Side-chain replacements in an antibody Fv modelled against FeoA

The starting design was an antibody Fv placed against FeoA, an Fe2+ transport system protein from Gammaproteobacteria. All structures and changes in binding described here came from prediction, and none was measured in a laboratory.

Target sequence: MTQTASLWNVTKGGKATVQSFVGISAIYLQRMREIGIDVGAEIICVNRPPFSAPRQFQICDGVFSLDKSIASSIQVSYA

Starting design: VH: QVQLVQSGAEVKKPGASVKVSCKASGYDITNHYIHWVRQAPGQGLEWMGEIFVFTGSTNYNEKFNTRVTMTRDTSTSTVYMELSSLRSEDTAVYYCVLAILSESGLLFEYWGQGTTVTVSS VL: DIQLTQSPSFLSASVGDRVTITCSASTSVIDVEWYQQKPGKAPKLLIYTTDNLQSGVPSRFSGSGSGTEFTLTISSLQPEDFATYYCHQESESSHTFGQGTKLEIK

Computed backbone of the complex, before any changes:
């Protein structure tokens, strides 16, 4: 059974696979695809600072900071 | 240099309201959350809620949901926390909090100097 | 609501001691932060995301744990470490702090 969650809530060190996007503009979605964020991509949470600061994720060979609104728009699975 | 400067101490009677301001300087807070945390004398810390400065969207601790209102003025880089129907238990120091993650991944966490609100009959 | 219970609530220790403070959550949490607070001052972040040392914090501070149990360790207590310590968690935009642990000189 696959659990689905928001990318925002993935634990540090957690590995997740992108399932879908919710409430994101086509332009921003294209930008995310350009850095490797698309359905089927594997993302690792690297850093989770408190007080809703942006969180960091490893995607392919890069580390990217995603703010709460963006990371919350990305639904992922892990199992 | 980033600073959060809060309004001065307040003395209130039960049933009144208080509005505390938090002005940010040295950084554009538009795409950031400002949080409010309070601390009663001799007690621990209590999170009250957050506001996203750009939209004004808020998320409140359920304990305060009917009594707290957070607003902002983007033109002055200031956020506000208003607490109504004050009780003696609301006597506390109120802090605003901002957390920033730099492009290099370095965390900066800023707290205002605190605003003492005293509620007494 | 997630409750964080710190143990001990009060601790008396000597300079040079190794100190361990625990934070127990009423249900599993993703991670915790640790704060130090001195009288009349705002809290200062020491550890975030369970085990990341904040910039400018001495390496004698460390954090560990997962699930419902987390610890802050001070490997060799210094005079400036006498303060109150709080754990903190952030879950689905809800924040909880532990009740605090006051660390005093023996």
């Amino acid at each position: 059974m696959t659990q689905t969650a928001s990318l925002w809530n993935v634990t540090k060190g957690g590995k997740a696979t992108v399932q879908s996007f919710v409430g994101i503009s086509a332009i921003y979605l294209q930008r995310m695809r350009e850095i490797g964020i698309d359905v089927g991509a594997e993302i690792i949470c690297v850093n989770r600072p408190p007080f809703s600061a942006p969180r960091q994720f490893q995607i392919c060979d890069g580390v990217f900071s995603l703010d709460k609104s963006i990371a919350s728009s990305i639904q992922v699975s892990y199992a | 240099q980033v600073q959060l400067v809060q309004s001065g101490a307040e003395v209130k009677k039960p049933g009144a309201s208080v509005k505390v301001s938090c002005k940010a300087s040295g950084y554009d807070i538009t795409n950031h959350y400002i949080h409010w945390v309070r601390q009663a004398p001799g007690q621990g810390l209590e999170w009250m809620g957050e506001i996203f400065v750009f939209t004004g969207s808020t998320n409140y601790n359920e304990k305060f949901n009917t009594r707290v209102t957070m607003t902002r003025d983007t033109s002055t880089s200031t956020v506000y926390m208003e607490l109504s129907s004050l009780r003696s238990e609301d006597t506390a120091v109120y802090y605003c909090v901002l957390a920033i993650l730099s492009e290099s991944g370095l965390l900066f966490e800023y707290w205002g100097q605190g605003t003492t609100v005293t509620v007494s009959s | 609501d997630i409750q964080l219970t710190q143990s001990p609530s009060f601790l008396s220790a000597s300079v040079g001691d190794r100190v361990t403070i625990t934070c127990s959550a009423s249900t599993s949490v993703i991670d915790v932060e640790w704060y130090q607070q001195k009288p009349g001052k705002a809290p200062k972040l020491l550890i975030y995301t369970t085990d990341n040392l904040q910039s400018g914090v001495p390496s004698r501070f460390s954090g560990s744990g997962s699930g419902t149990e987390f610890t802050l360790t001070i490997s060799s207590l210094q005079p400036e470490d006498f303060a109150t310590y709080y754990c903190h968690q952030e879950s689905e935009s809800s924040h909880t702090f532990g009740q605090g642990t006051k660390l005093e000189i023996k």

Numbering is sequential along each chain. Antibody residues are labelled VH or VL, and the parent is the best design at the time of each step.

The Fv sat over the target loop running from Arg48 to Pro54. Target Phe51 reached between the variable domains, among VH His35, Val37, Val97, Glu109 and Trp111 and VL His95. Target Pro49 lay against VH Leu101 and Leu107, and target Pro50 against VL Glu33 and Tyr48. Around these, VL Asp31, VL Asp51, VL Glu90 and VH Glu50 formed salt bridges with target Arg48, Lys12, Arg55 and Lys68, respectively.

The first step, VL Asn52Asp/Glu90Thr, increased predicted affinity, and the variant became the parent. In CDR-L2, VL Asn52 had hydrogen-bonded to target Lys12 and Asn47, whereas aspartate formed a salt bridge with Lys12. In CDR-L3, threonine gave up the glutamate's salt bridge to target Arg55 and its hydrogen bonds to target Phe51 and Ser52. The added negative charge beside Lys12 was the likelier source of the gain, though the replacements were not separated.

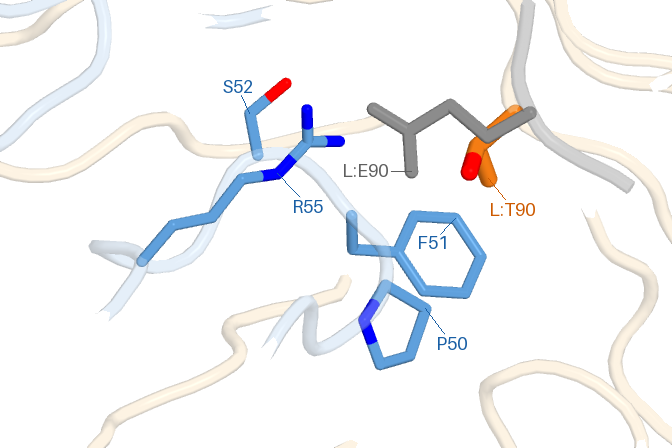
VL Glu90Thr near target Pro50, Phe51, Ser52 and Arg55, with the old side chain gray, the new one orange and target residues blue. Here and below, any dashes link polar atoms that lie close in one sampled model; some don't hold up in repeat predictions, and the text doesn't count them.

VH His32Trp/VL Glu92Gln scored below the parent and was dropped. The larger tryptophan in CDR-H1 rested on target Pro54, which histidine had only grazed, while glutamine in CDR-L3 lost a faint contact with target Lys68. Removing an acid near that lysine may have outweighed the extra packing.

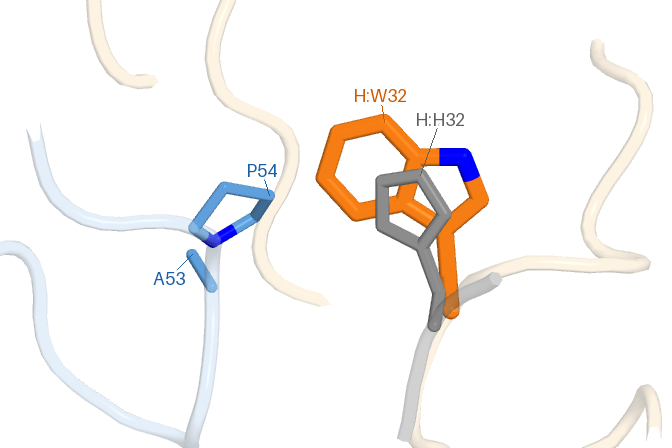
VH His32Trp beside target Ala53 and Pro54.

With VH Phe52Lys/VL Glu92Asp, predicted affinity was about unchanged, so the parent stayed. The CDR-H2 phenylalanine had only brushed target Asp67 and Ser69, and lysine made a salt bridge to the former and a hydrogen bond to the latter. The shorter VL Asp92 traded a marginal contact with target Lys68 for one with Asn9. Exposed salt bridges compete with water, which may be why this one brought no net benefit.

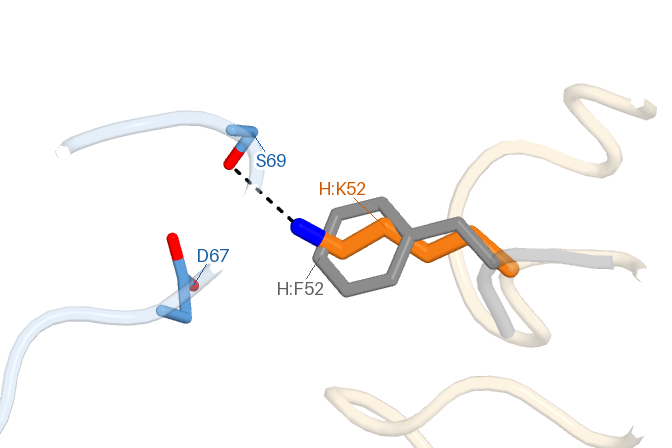
VH Phe52Lys beside target Asp67 and Ser69.

VH Ala99Val/Leu101Phe, both in CDR-H3, gave a far poorer predicted binder. Valine pressed against target Phe51 and Ala53, where alanine had made light contact. Phenylalanine kept the leucine's contacts with target Pro49 and Gln56 but exchanged Pro54 for Asn47. The backbone hydrogen bond from VH Gly105 to target Asn47 disappeared, although VL Glu92 gained bonds to target Asn9 and Lys68. The added bulk probably disturbed how CDR-H3 fitted the target loop.

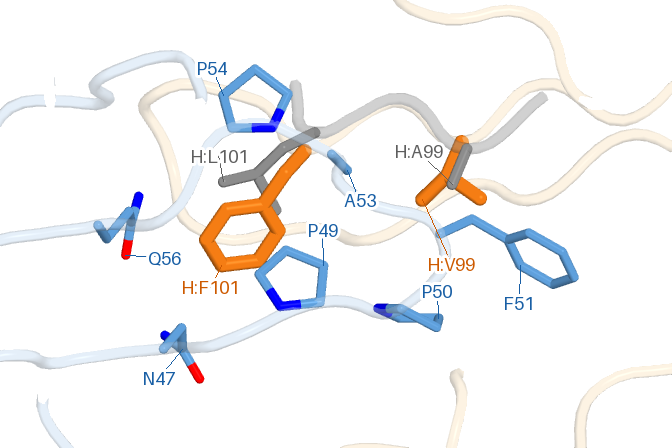
VH Leu101Phe and Ala99Val with target Asn47, Pro49, Pro50, Phe51, Ala53, Pro54 and Gln56.

Predicted affinity decreased with VH Phe52Tyr/VL Asp52Asn. Tyrosine skimmed target Asp67 and Ser69 just as phenylalanine had. Restoring the VL asparagine turned the salt bridge with target Lys12 back into hydrogen bonds with Lys12 and Asn47, and VH Gly105 again lost its bond to target Asn47. This supported a preference for an acid at VL position 52, and the aspartate was kept.

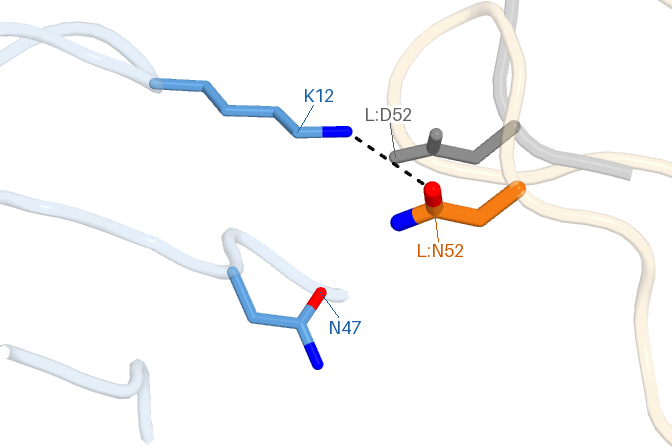
VL Asp52Asn beside target Lys12 and Asn47.

The next step, VH Glu103Val/Leu107Lys in CDR-H3, scored far below the parent. The variant could not be placed reliably on the target, so its contacts were unknown. In the parent, VH Glu103 had only just reached target Gln56, while VH Leu107 covered target Pro49 and Pro50. A charged lysine is a poor partner for nonpolar proline rings, making it the more plausible culprit.

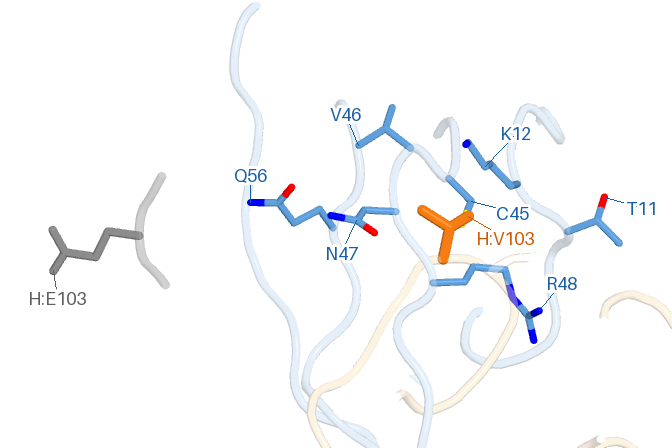
VH Glu103Val, laid onto the parent's pose, near target Lys12, Asn47, Arg48 and Gln56.

VH Tyr33Ile/Ala99Phe was a poorer predicted binder than the parent. The CDR-H1 tyrosine had lain against target Ser52 and Lys68, but isoleucine scarcely reached Ser52. Phenylalanine made contact with target Pro50 and Phe51, yet VH Val97 and Glu109 lost their hold on Phe51, and VH Glu50 lost its hydrogen bond to target Ser52. The new ring seemed to displace existing contacts in an already filled pocket.

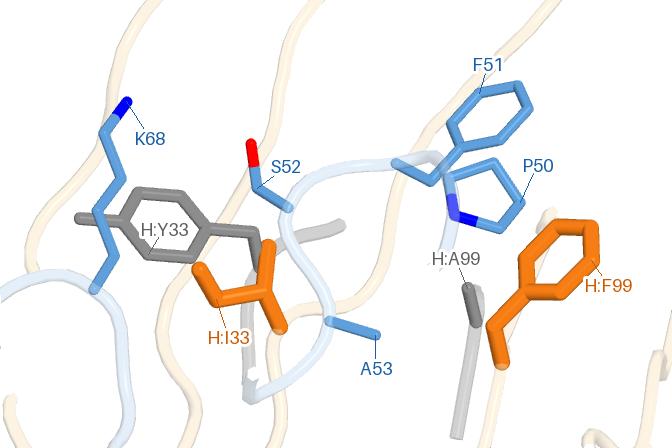
VH Ala99Phe and Tyr33Ile with target Pro50, Phe51, Ser52, Ala53 and Lys68.

VH Gly105Asn/VL Tyr48Met sharply decreased predicted affinity. In CDR-H3, asparagine lay against target Gln56 and hydrogen-bonded to it, replacing the glycine's backbone bond to Asn47. Methionine, in the VL framework, still touched target Pro49 and Pro50. However, VL Asp31 lost its salt bridge to target Arg48, and VL Thr49 lost its bond to that residue's backbone. Either the loss of glycine's flexibility or the loss of a flat ring against the prolines could have shifted the fit.

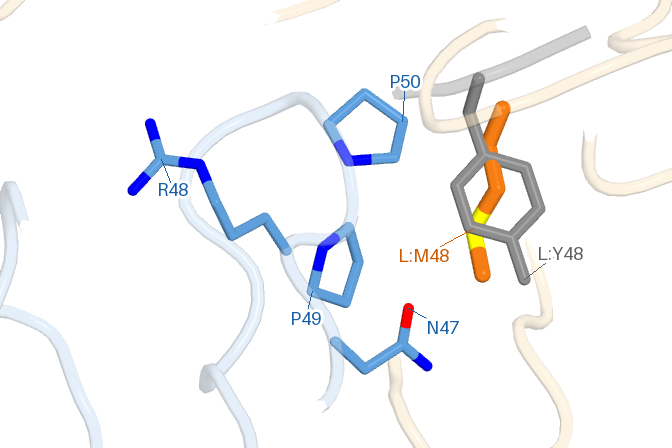
VL Tyr48Met with target Asn47, Arg48, Pro49 and Pro50.

VL Tyr48Glu/Thr49Arg scored far below the parent, with no dependable binding arrangement. The tyrosine had covered target Pro49 and Pro50, and the CDR-L2 threonine had touched target Lys12 and bonded to the Arg48 backbone. Glutamate would put a charge against the prolines, and arginine would bring positive charge to an already basic patch. Both were plausible liabilities.

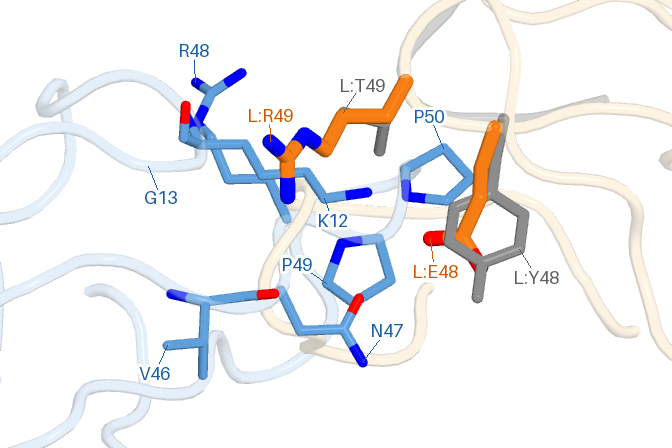
VL Thr49Arg and Tyr48Glu, laid onto the parent's pose, near target Lys12, Asn47, Arg48, Pro49 and Pro50.

For VH Phe52Tyr/Glu109Gln, predicted affinity decreased steeply, and the position of the Fv was uncertain. VH Phe52 had been peripheral, near target Asp67 and Ser69, whereas VH Glu109 in CDR-H3 lined the pocket for target Phe51. Since the tyrosine had appeared earlier without such a collapse, suspicion fell on the glutamine. The parent's contacts did not explain why this charge should matter.

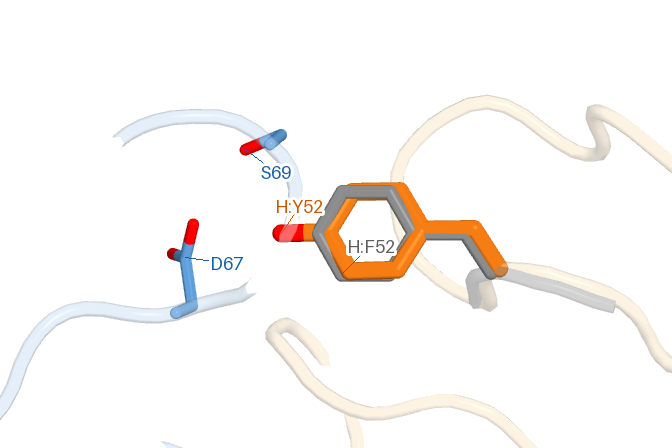
VH Phe52Tyr, laid onto the parent's pose, beside target Asp67 and Ser69.

VL Thr90Glu/Ser93Thr scored above the parent and took its place. Where threonine had made no lasting contact, the restored glutamate lay against target Pro50, bonded to the Phe51 backbone and paired with Arg55. Neither serine nor threonine at VL position 93 engaged the target steadily. The glutamate probably drove the gain, suggesting that the first step had improved despite its removal.

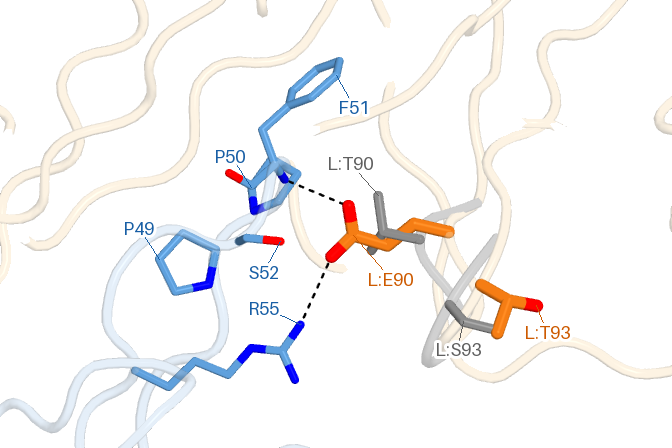
VL Thr90Glu and Ser93Thr with target Pro49, Pro50, Phe51, Ser52 and Arg55.

VH Tyr33Arg/Asn59His scored about level with the new parent and was not retained. Arginine kept the tyrosine's contact with target Lys68, formed a salt bridge with Asp67 and hydrogen-bonded to Ser69. Histidine in CDR-H2 lost a slight contact with target Lys68. VL Glu90 gained bonds to target Ser52, but VH Leu101, VL Tyr48 and VL His88 lost their packing against target Pro54, Pro49 and Phe51, respectively. The polar gains and packing losses apparently cancelled.

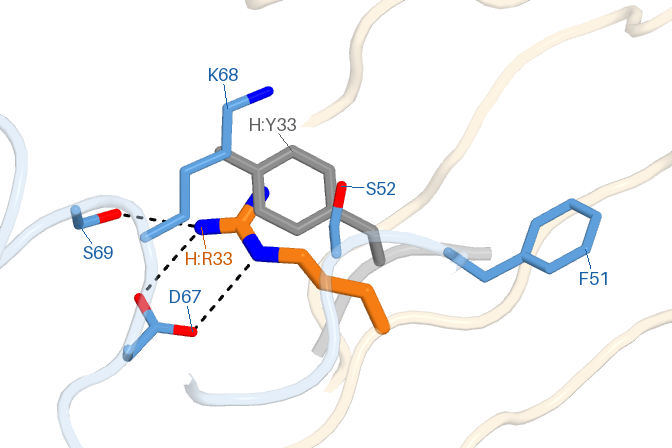
VH Tyr33Arg with target Phe51, Ser52, Asp67, Lys68 and Ser69.

VH Phe52Tyr/VL Glu90Asp also left predicted affinity essentially unchanged, and the parent remained. This time tyrosine hydrogen-bonded to target Asp67 and sat more firmly on Ser69. Aspartate, one carbon shorter than glutamate, only grazed target Pro50, Phe51 and Arg55. A gain at one site may have offset a loss at the other, or both may have mattered little.

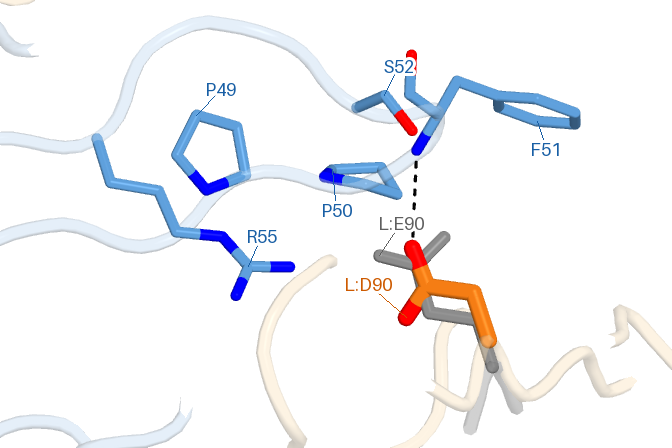
VL Glu90Asp with target Pro49, Pro50, Phe51, Ser52 and Arg55.

VH Phe54Ile/VL Ser91Thr produced a better predicted binder, and both replacements were carried forward. Neither position, in CDR-H2 and CDR-L3 respectively, made steady contact with the target before or after. The neighbouring VL Glu92, however, now rested against target Trp8 and hydrogen-bonded to Ser72 and, through the backbone, to Lys68. The branched threonine may have repositioned CDR-L3, but neither replacement was tested alone.

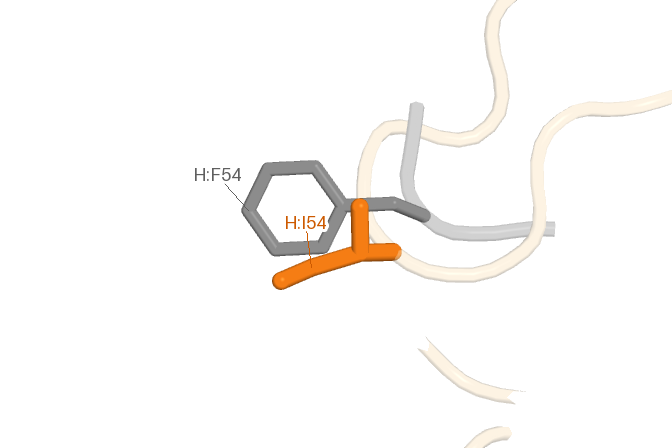
VH Phe54Ile, with no target residue close enough to be drawn.

VH His35Lys/VL Glu33Tyr was a much poorer predicted binder and yielded no reliable model of the complex. The CDR-H1 histidine had both flanked the ring of target Phe51 and bonded to its backbone, while the CDR-L1 glutamate had lain against target Pro50. Lysine would likely bury a charge beside Phe51, and tyrosine might crowd Pro50.

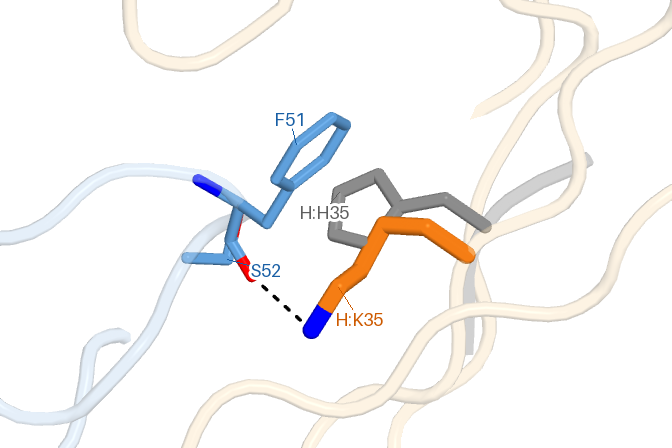
VH His35Lys beside target Phe51 and Ser52.

The best design overall carried VH Phe54Ile and VL Asn52Asp/Ser91Thr/Ser93Thr, with VL Glu90 back as it began. It scored far above the starting design, and its interface was predicted with confidence.

Final design: VH: QVQLVQSGAEVKKPGASVKVSCKASGYDITNHYIHWVRQAPGQGLEWMGEIFVITGSTNYNEKFNTRVTMTRDTSTSTVYMELSSLRSEDTAVYYCVLAILSESGLLFEYWGQGTTVTVSS VL: DIQLTQSPSFLSASVGDRVTITCSASTSVIDVEWYQQKPGKAPKLLIYTTDDLQSGVPSRFSGSGSGTEFTLTISSLQPEDFATYYCHQETETSHTFGQGTKLEIK

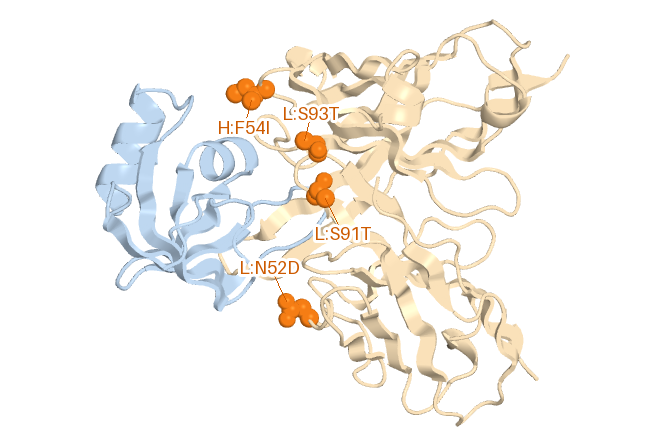
The whole final complex, with the target pale blue, the Fv pale orange and side chains that differ from the start shown as orange spheres.

For this target, the predictions favored a snug pocket around Phe51, with VH His35 and Glu109 preserved and a small residue at VH position 99. They favored VH Leu101, VH Leu107 and VL Tyr48 over the target's prolines, and glycine at VH position 105 near target Asn47. The target's basic rim appeared to suit acids: VL Asp51 and Asp52 at Lys12, VL Asp31 at Arg48, VL Glu90 at Arg55 and VH Glu50 at Lys68. New bonds to target Asp67 and Ser69 brought no net predicted gain. Because replacements came in pairs, each preference remains an inference, but the predictions argued against extra bulk beside the central loop, new charges against its phenylalanine and prolines, and positive charge near target Lys12 and Arg48.